# Editing a minibinder against a Bradyrhizobium HEAT repeat protein

The target is a HEAT repeat domain-containing protein from Bradyrhizobium, possibly just one domain of the full chain. The site lies mostly on helices and mixes aromatic and aliphatic side chains with charged ones, many of them positive.

Target sequence: MGKLNDADERVRCSALHTLACDRCKEGACKPEEGEVLPKAIRLLARDPDAHVRAMAIEVVGQFVHTNALAAAAVSAAQQDDENSTVRKKAGWYVPGGPIYRRTKPRLGTIGAEQSR

The starting binder, 80 residues long: SPTSEELDREMNELLAEIFMKIHPKHGHVLFRFMQLLDKKGDKGVTEKELEEFLREFRELSPELGDIFEEFIRALRRKVQ

This is the structural model for those sequences.
Amino acid sequence: MGKLNDADERVRCSALHTLACDRCKEGACKPEEGEVLPKAIRLLARDPDAHVRAMAIEVVGQFVHTNALAAAAVSAAQQDDENSTVRKKAGWYVPGGPIYRRTKPRLGTIGAEQSR
Amino acid sequence: SPTSEELDREMNELLAEIFMKIHPKHGHVLFRFMQLLDKKGDKGVTEKELEEFLREFRELSPELGDIFEEFIRALRRKVQ
């Protein structure tokens, strides 16, 4: 958590990667929404380094189905980020995007006829 | 024939699929490709560059290679 404020962008990026990647953590607890999400949203919106912002999307994206601020943050990044790769990655997590659709919460197969 | 927008959607889906399947320690390969595509544009990326990235993805797994090959086919149709 403190590493998210480090002056070195490589440290901030590594910290976000650790928070986002369940496969690397194998059995690790998911990050606490109340502690992590506000900081990840700030990094996505304001970090000067595009790689840090791209990694922040992975953390924020974990909450897009249940948290309106997370959804708004990725939508803003898709529309406004100066870096095209960040915009494209954000687009994966916005409502209707490919990762959003593939990670949508279970509702007994969420109205199969109406799903994209 | 697919429209440019349909091809863009297909290409975006394939990149997202690579992202979801690639081991996180190799994620930089995909990021480097996306940056190349952004810098040069769809028409500016050369066949040599595409073949080099195809080789990189195939070395990681046959499945990733197959997905990227589908991406290359969609890109070729878009730029024709």
């Amino acid at each position: 958590m403190g590493k998210l404020n480090d002056a070195d962008e490589r440290v901030r990026c590594s910290a976000l990667h650790t928070l986002a990647c369940d496969r690397c953590k194998e059995g690790a607890c998911k990050p606490e929404e109340g502690e992590v999400l506000p900081k990840a949203i700030r990094l996505l919106a304001r970090d000067p380094d595009a790689h840090v912002r791209a990694m922040a999307i992975e953390v924020v994206g974990q909450f897009v189905h249940t948290n309106a601020l997370a959804a708004a943050a990725v939508s803003a990044a898709q529309q406004d980020d100066e870096n095209s790769t960040v915009r494209k990655k954000a687009g994966w997590y916005v409502p209707g995007g490919p990762i959003y659709r593939r990670t949508k919460p279970r509702l007994g197969t969420i109205g199969a006829e109406q799903s994209r | 024939s697919p429209t440019s927008e349909e091809l863009d959607r297909e290409m975006n889906e394939l990149l997202a699929e690579i992202f979801m399947k690639i081991h996180p320690k190799h994620g930089h390969v995909l990021f480097r490709f996306m940056q190349l595509l952004d810098k040069k544009g769809d028409k500016g990326v050369t066949e040599k560059e595409l073949e080099e990235f195809l080789r990189e993805f195939r070395e990681l797994s046959p499945e990733l290679g197959d997905i990227f090959e589908e991406f290359i086919r969609a890109l070729r149709r878009k730029v024709q």

The binder meets the site with its first two helices and the loop between them. Helix 1 lies against target W92, P98 and I99, while helix 2 passes target H51, T85 and K88.

Every structure and outcome here reflects a model's prediction, not a lab measurement. Each trial edits the incumbent, the best design so far, and its edits carry forward only if the variant takes that title. Edited residues always belong to the binder.

## Trial 1: E13L and M34E

In helix 1, E13 rests on target P98 and forms a salt bridge with R101. In helix 2, M34 lies against target T85, K88 and W92. E13L removes a charge and M34E adds one.

Predicted binding is weaker, and the variant has no reliable placement on the target. Leucine cannot make the salt bridge, and glutamate may be a poor partner for the tryptophan ring, so either edit could be responsible.

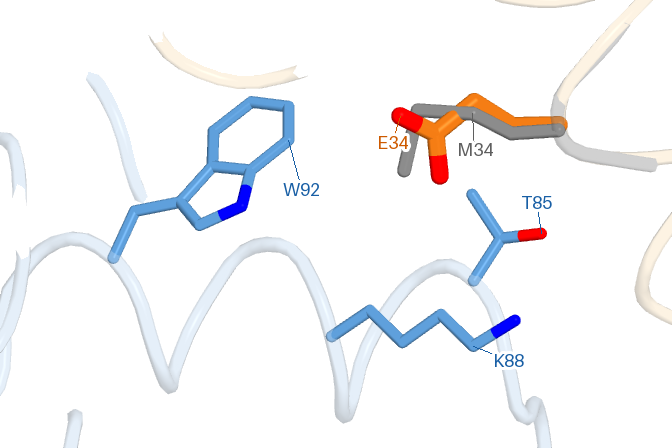
M34E overlaid on the incumbent's pose near target T85, K88 and W92, with the old side chain gray, the new one orange and target residues blue. Each close-up shows one of several predicted models, with close polar atoms joined by dashes; some don't hold up in repeat predictions, and the text doesn't count them.

## Trial 2: A16Q and K21M

A16Q lengthens a small side chain that sits against target W92 and P98. K21M removes the charge from a lysine that only grazes target R23.

The pair is predicted to weaken binding, and leaves the docking uncertain. K21 has little contact to lose, so suspicion falls on glutamine crowding the space that alanine fills.

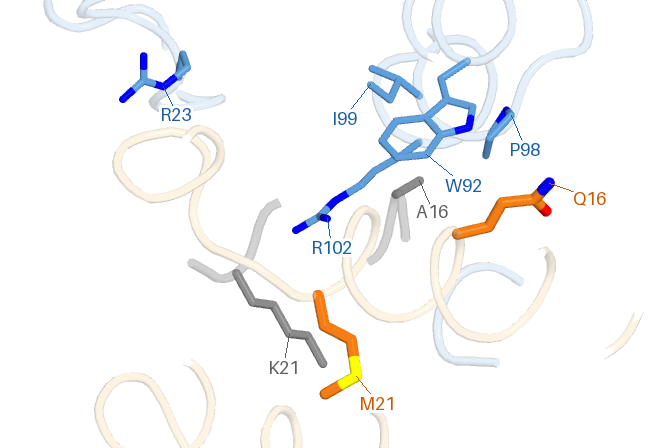
A16Q and K21M with target R23, W92, P98, I99 and R102.

## Trial 3: I22V and M34R

I22V trims a loop residue whose backbone hydrogen bonds to target R23. M34R puts a positive charge where methionine meets target T85, K88 and W92.

The modelled interaction gets weaker, with no convincing pose. Valine keeps the same backbone groups, whereas arginine brings its charge next to target K88, which makes M34R the likelier problem.

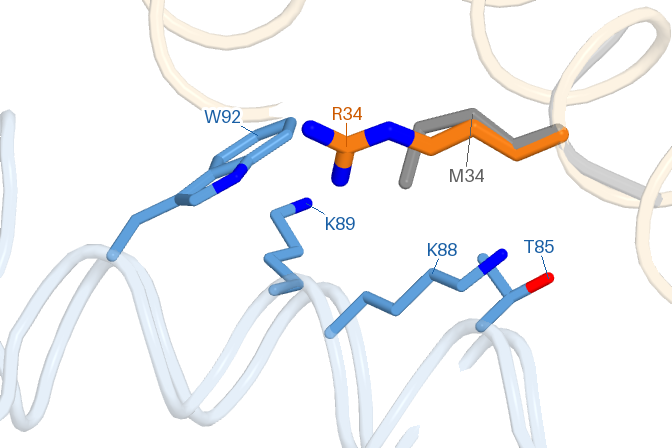
M34R overlaid on the incumbent's pose beside target T85, K88, K89 and W92.

## Trial 4: M34K and L37K

Both edits place lysine in helix 2. M34 is the residue on target T85, K88 and W92, and L37 just brushes K88.

Predicted binding weakens, and no dependable complex emerges. The new lysines probably repel target K88. All the charged replacements for M34 have now lost, although each came with a second edit.

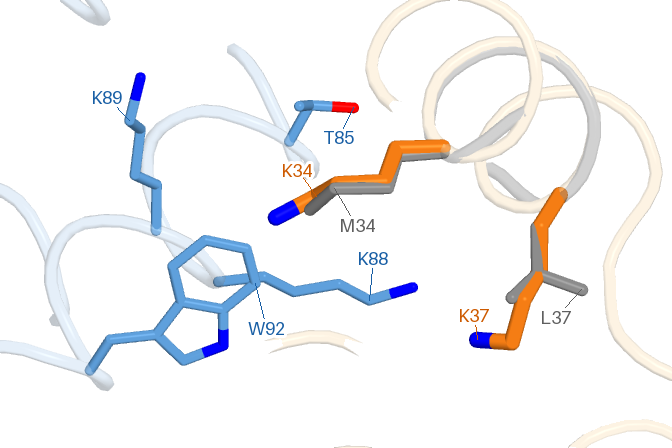
M34K and L37K overlaid on the incumbent's pose near target T85, K88, K89 and W92.

## Trial 5: E17D and G27Q

E17D shortens an acid that makes only glancing contact with target R102. G27Q adds a side chain at a helix 2 position with no steady target contact.

Predicted binding is stronger, and both edits enter the incumbent. D17 lies against target R102 and forms a salt bridge with it, while Q27 lightly touches target E58. The shorter acid may hold its charge in a better spot. Glutamine also favors helices more than glycine does, so the credit cannot be assigned to one edit.

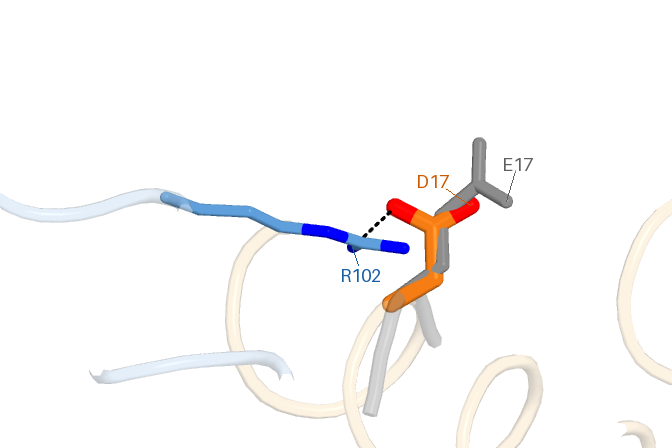
E17D beside target R102.

## Trial 6: N12D and L15S

N12 hydrogen bonds to target W92, which L15 only skims. N12D turns the amide into an acid, and L15S makes a hydrophobic residue small and polar.

This combination is predicted to weaken binding. D12 keeps the hydrogen bond and S15 still skims W92, so the contacts do not explain the loss. Both new residues are poorer helix formers, which might contribute.

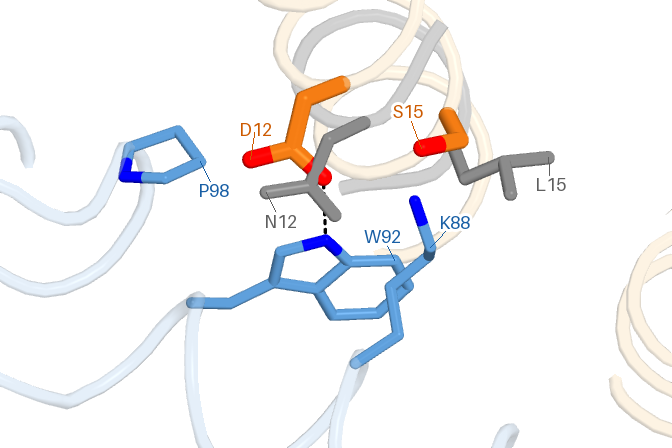
N12D and L15S with target K88, W92 and P98.

## Trial 7: E13D and F31L

E13D shortens the glutamate that covers target P98 and now pairs with both R101 and R102. F31L replaces an aromatic ring resting on target T85.

The result is a weaker modelled interaction. D13 loses its salt bridges and hardly reaches target P98 or R101, and L31 only brushes target H51 and T85. Both side chains seem too short: keeping a charge is of little use if it cannot reach its partner.

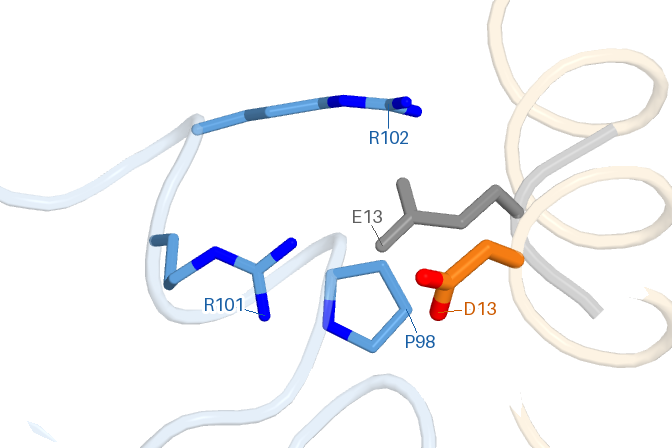
E13D near target P98, R101 and R102.

## Trial 8: A16Q and F31L

Here A16Q, at the contact with target W92 and P98, is paired with F31L, at the contact with target T85.

Predicted binding is much weaker, and the binder finds no trustworthy position. Crowding on helix 1 may be compounding a loss of packing on helix 2.

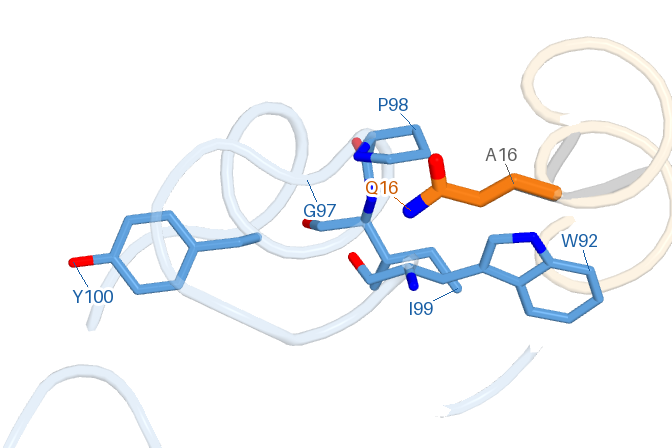
A16Q overlaid on the incumbent's pose among target W92, G97, P98, I99 and Y100.

## Trial 9: E13R and F19Y

E13R reverses the charge at the residue that meets target P98, R101 and R102. F19Y adds a hydroxyl to a ring nestled among target E58, K89, W92 and I99.

The modelled interaction weakens sharply, and the pose is unresolved. An arginine facing the target's arginines plausibly turns attraction into repulsion. Tyrosine's extra length may also fit badly, but its effect is not isolated.

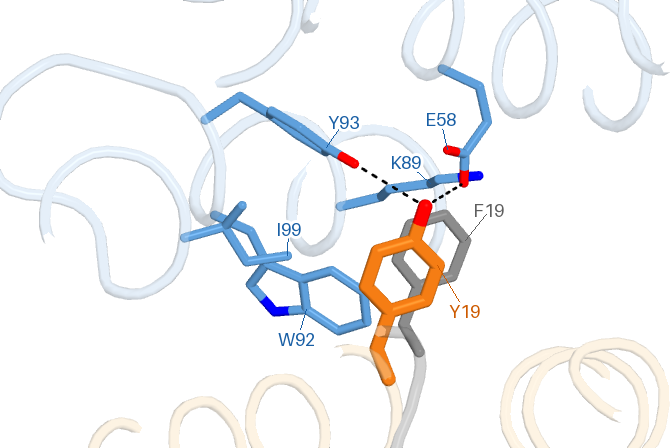
F19Y among target E58, K89, W92, Y93 and I99.

## Trial 10: F19I and L37P

F19I swaps the ring between target E58, K89, W92 and I99 for a branched aliphatic group. L37P changes the leucine at the edge of target K88.

These edits are predicted to weaken binding greatly, with no credible docking. Proline lacks the backbone NH that a helix relies on and could distort helix 2. That alone might account for the result, so it says little about isoleucine at 19.

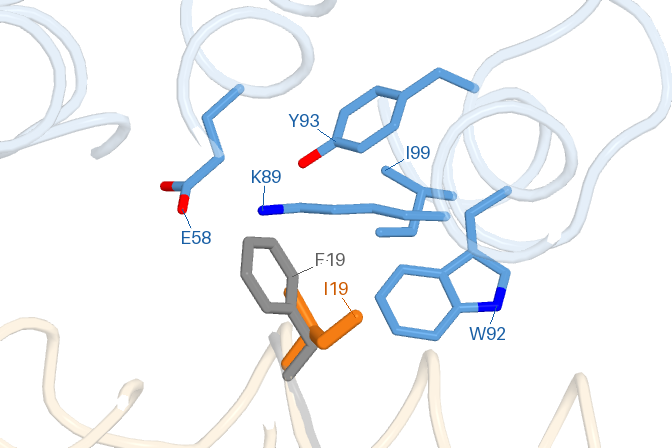
F19I overlaid on the incumbent's pose among target E58, K89, W92, Y93 and I99.

## Trial 11: E13Y and D17F

Aromatic rings replace two acids. E13 contacts target P98 and pairs with R101 and R102, and D17 also pairs with R102.

Predicted binding is far weaker, and the binder's placement becomes uncertain. Rings can stack against arginine, but here they apparently cannot make up for the missing salt bridges.

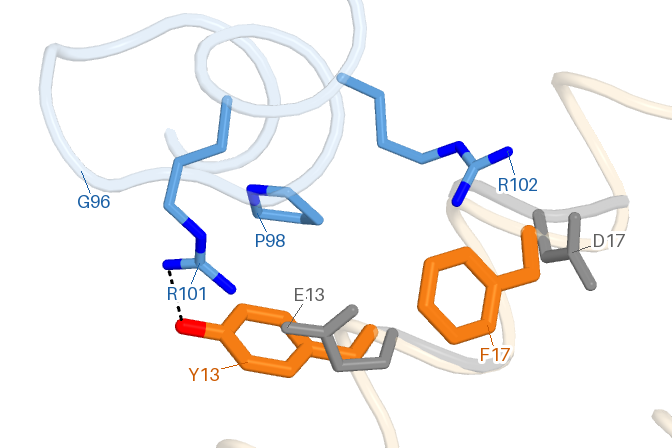
E13Y and D17F with target G96, P98, R101 and R102.

## Trial 12: M34V and L37E

M34V shrinks the residue that lies on target T85 and W92 and makes a backbone hydrogen bond to T85. L37E puts an acid where leucine grazes target K88.

The modelled interaction gets stronger, making this variant the incumbent. V34 rests against target K88, while E37 has no steady target contact. Elsewhere on helix 2, F31 gains contact with target W92, Q35 hydrogen bonds to target T85, and D38 forms a salt bridge with target R87.

The helix seems to settle differently against the site. E37's charge may also suit the positive surroundings from a distance, though either edit could drive the gain.

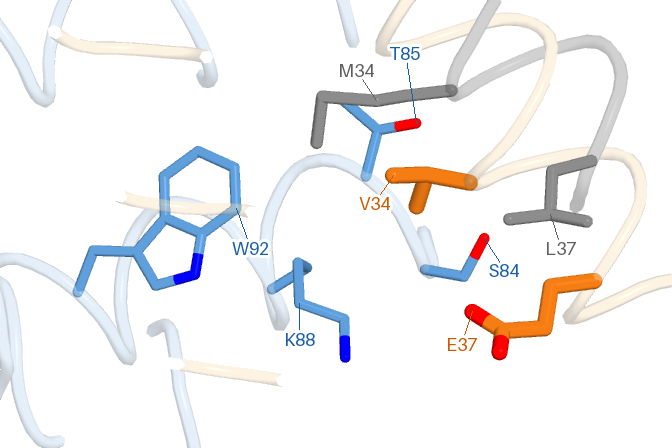
M34V and L37E with target S84, T85, K88 and W92.

## Trial 13: N12D and E13R

N12D alters the hydrogen bond partner of target W92. Next door, E13R replaces the acid that contacts target P98, R101 and R102.

A large drop in predicted binding follows, with no settled pose. D12 kept its hydrogen bond in trial 6, so the charge reversal at 13 is the more probable cause.

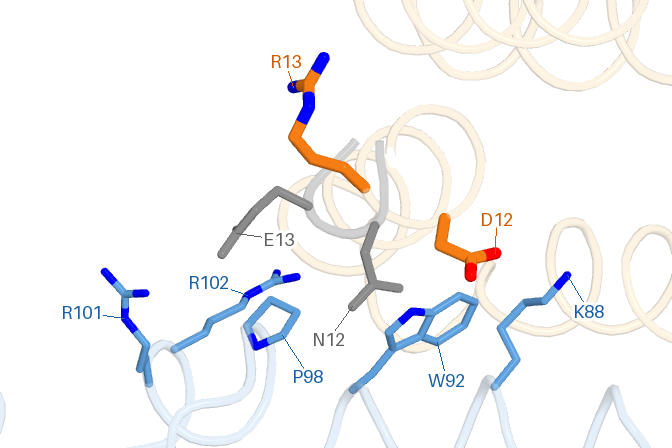
N12D and E13R with target K88, W92, P98, R101 and R102.

## Trial 14: A16V and Q27R

A16V adds bulk against target W92 and P98. Q27R puts a long, positive side chain at a position that currently has no steady target contact.

Predicted binding is much weaker, despite several new contacts. V16 reaches target I99 and R102 as well as W92 and P98, and R27 forms a salt bridge with target E58. Binder L15, F19 and P24 also gain packing.

However, binder D17 loses its packing on target R102, M20 on I99, and F31 on T85. Valine may wedge the binder out of its preferred seat, or arginine may sit poorly near target K89. A longer contact list need not mean a better fit.

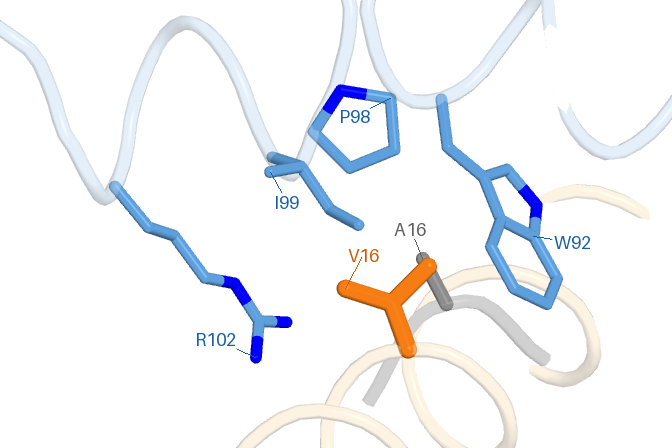
A16V against target W92, P98, I99 and R102.

## Trial 15: A16Q and L30I

A16Q enlarges the alanine on target W92 and P98. L30I moves the branch point of a leucine that also lies on target W92.

The pair is predicted to weaken binding substantially, and yields no reliable complex. Glutamine at 16 has now lost with three different partners and valine with another, which suggests that there is little room here.

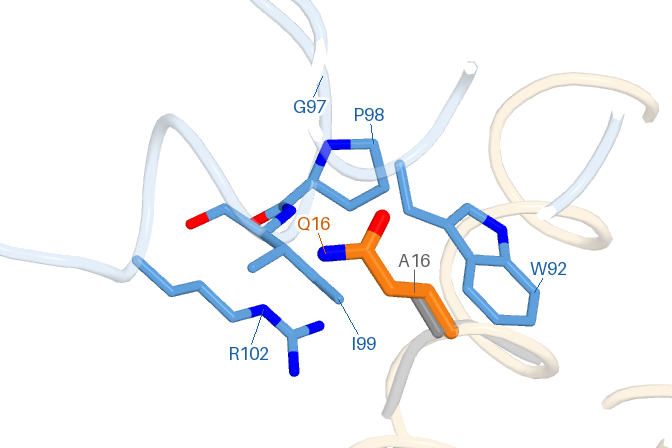
A16Q overlaid on the incumbent's pose among target W92, G97, P98, I99 and R102.

## Trial 16: F19D and V34M

F19D puts a small acid in place of the ring lying against target K89, W92 and I99. V34M restores methionine where valine contacts target K88.

Predicted binding is stronger, and both edits are kept. D19 forms a salt bridge with target K89 and a hydrogen bond with Y93, while staying against W92 and I99. It also sits close to the like charge of target E58. M34 once more spans target T85, K88 and W92.

Binder L15, A16 and P24 gain packing on target W92, I99 and A20, respectively, while D17, F31 and D38 lose some. The polar partners of D19 plausibly outweigh repulsion from E58, although the returning methionine may share the credit.

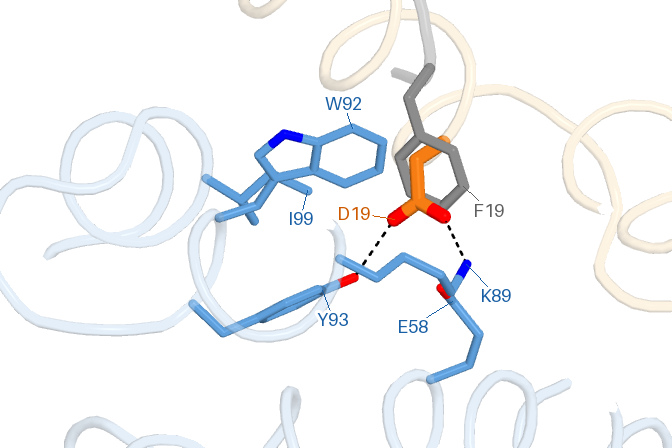
F19D among target E58, K89, W92, Y93 and I99.

## The final design

The trial 16 variant is the best overall, with a confidently modelled interface and predicted binding far stronger than at the start. Its net edits are E17D, F19D, G27Q and L37E.

Final sequence: SPTSEELDREMNELLADIDMKIHPKHQHVLFRFMQLEDKKGDKGVTEKELEEFLREFRELSPELGDIFEEFIRALRRKVQ

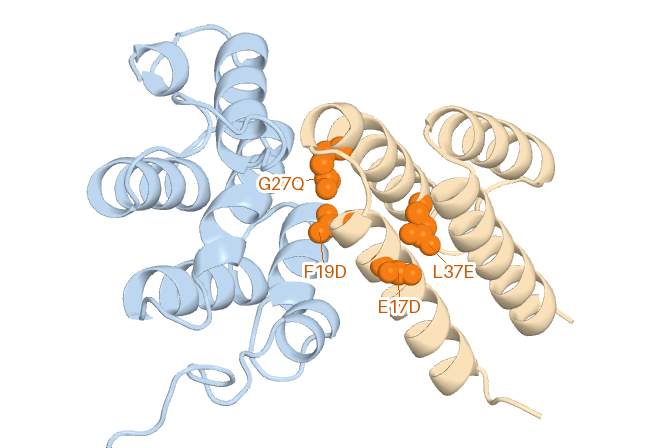
The final complex, with the target pale blue, the binder pale orange and side chains that differ from the start as orange spheres.

## What this target wants

The predictions favor a binder that surrounds target W92 and meets the nearby positive residues with well-placed acids. Since edits always came in pairs, the preference at any single position is an inference.

On binder helix 1, they favor a full-length glutamate at 13 for target R101 and R102, aspartate at 17 for R102, and aspartate at 19 for K89 and Y93. Alanine at 16 fits closely against target W92, P98 and I99. Binder N12 hydrogen bonds to W92, with L15 alongside, and M20 covers target I99 and R102.

On helix 2, they favor uncharged, hydrophobic side chains: leucine at 30 on target W92, phenylalanine at 31 against target A50, H51, A54 and T85, and methionine or valine at 34. Polar residues complete the interface, with binder Q27 hydrogen bonding to target E58 and K89, and binder Q35 and D38 to the stretch from target N83 to T85. Glutamate at 37 accompanies the gains without a steady contact.

The predictions argue against enlarging 16, shortening or reversing the acid at 13, trading the acids at 13 and 17 for rings, charging 34, and placing lysine or proline at 37.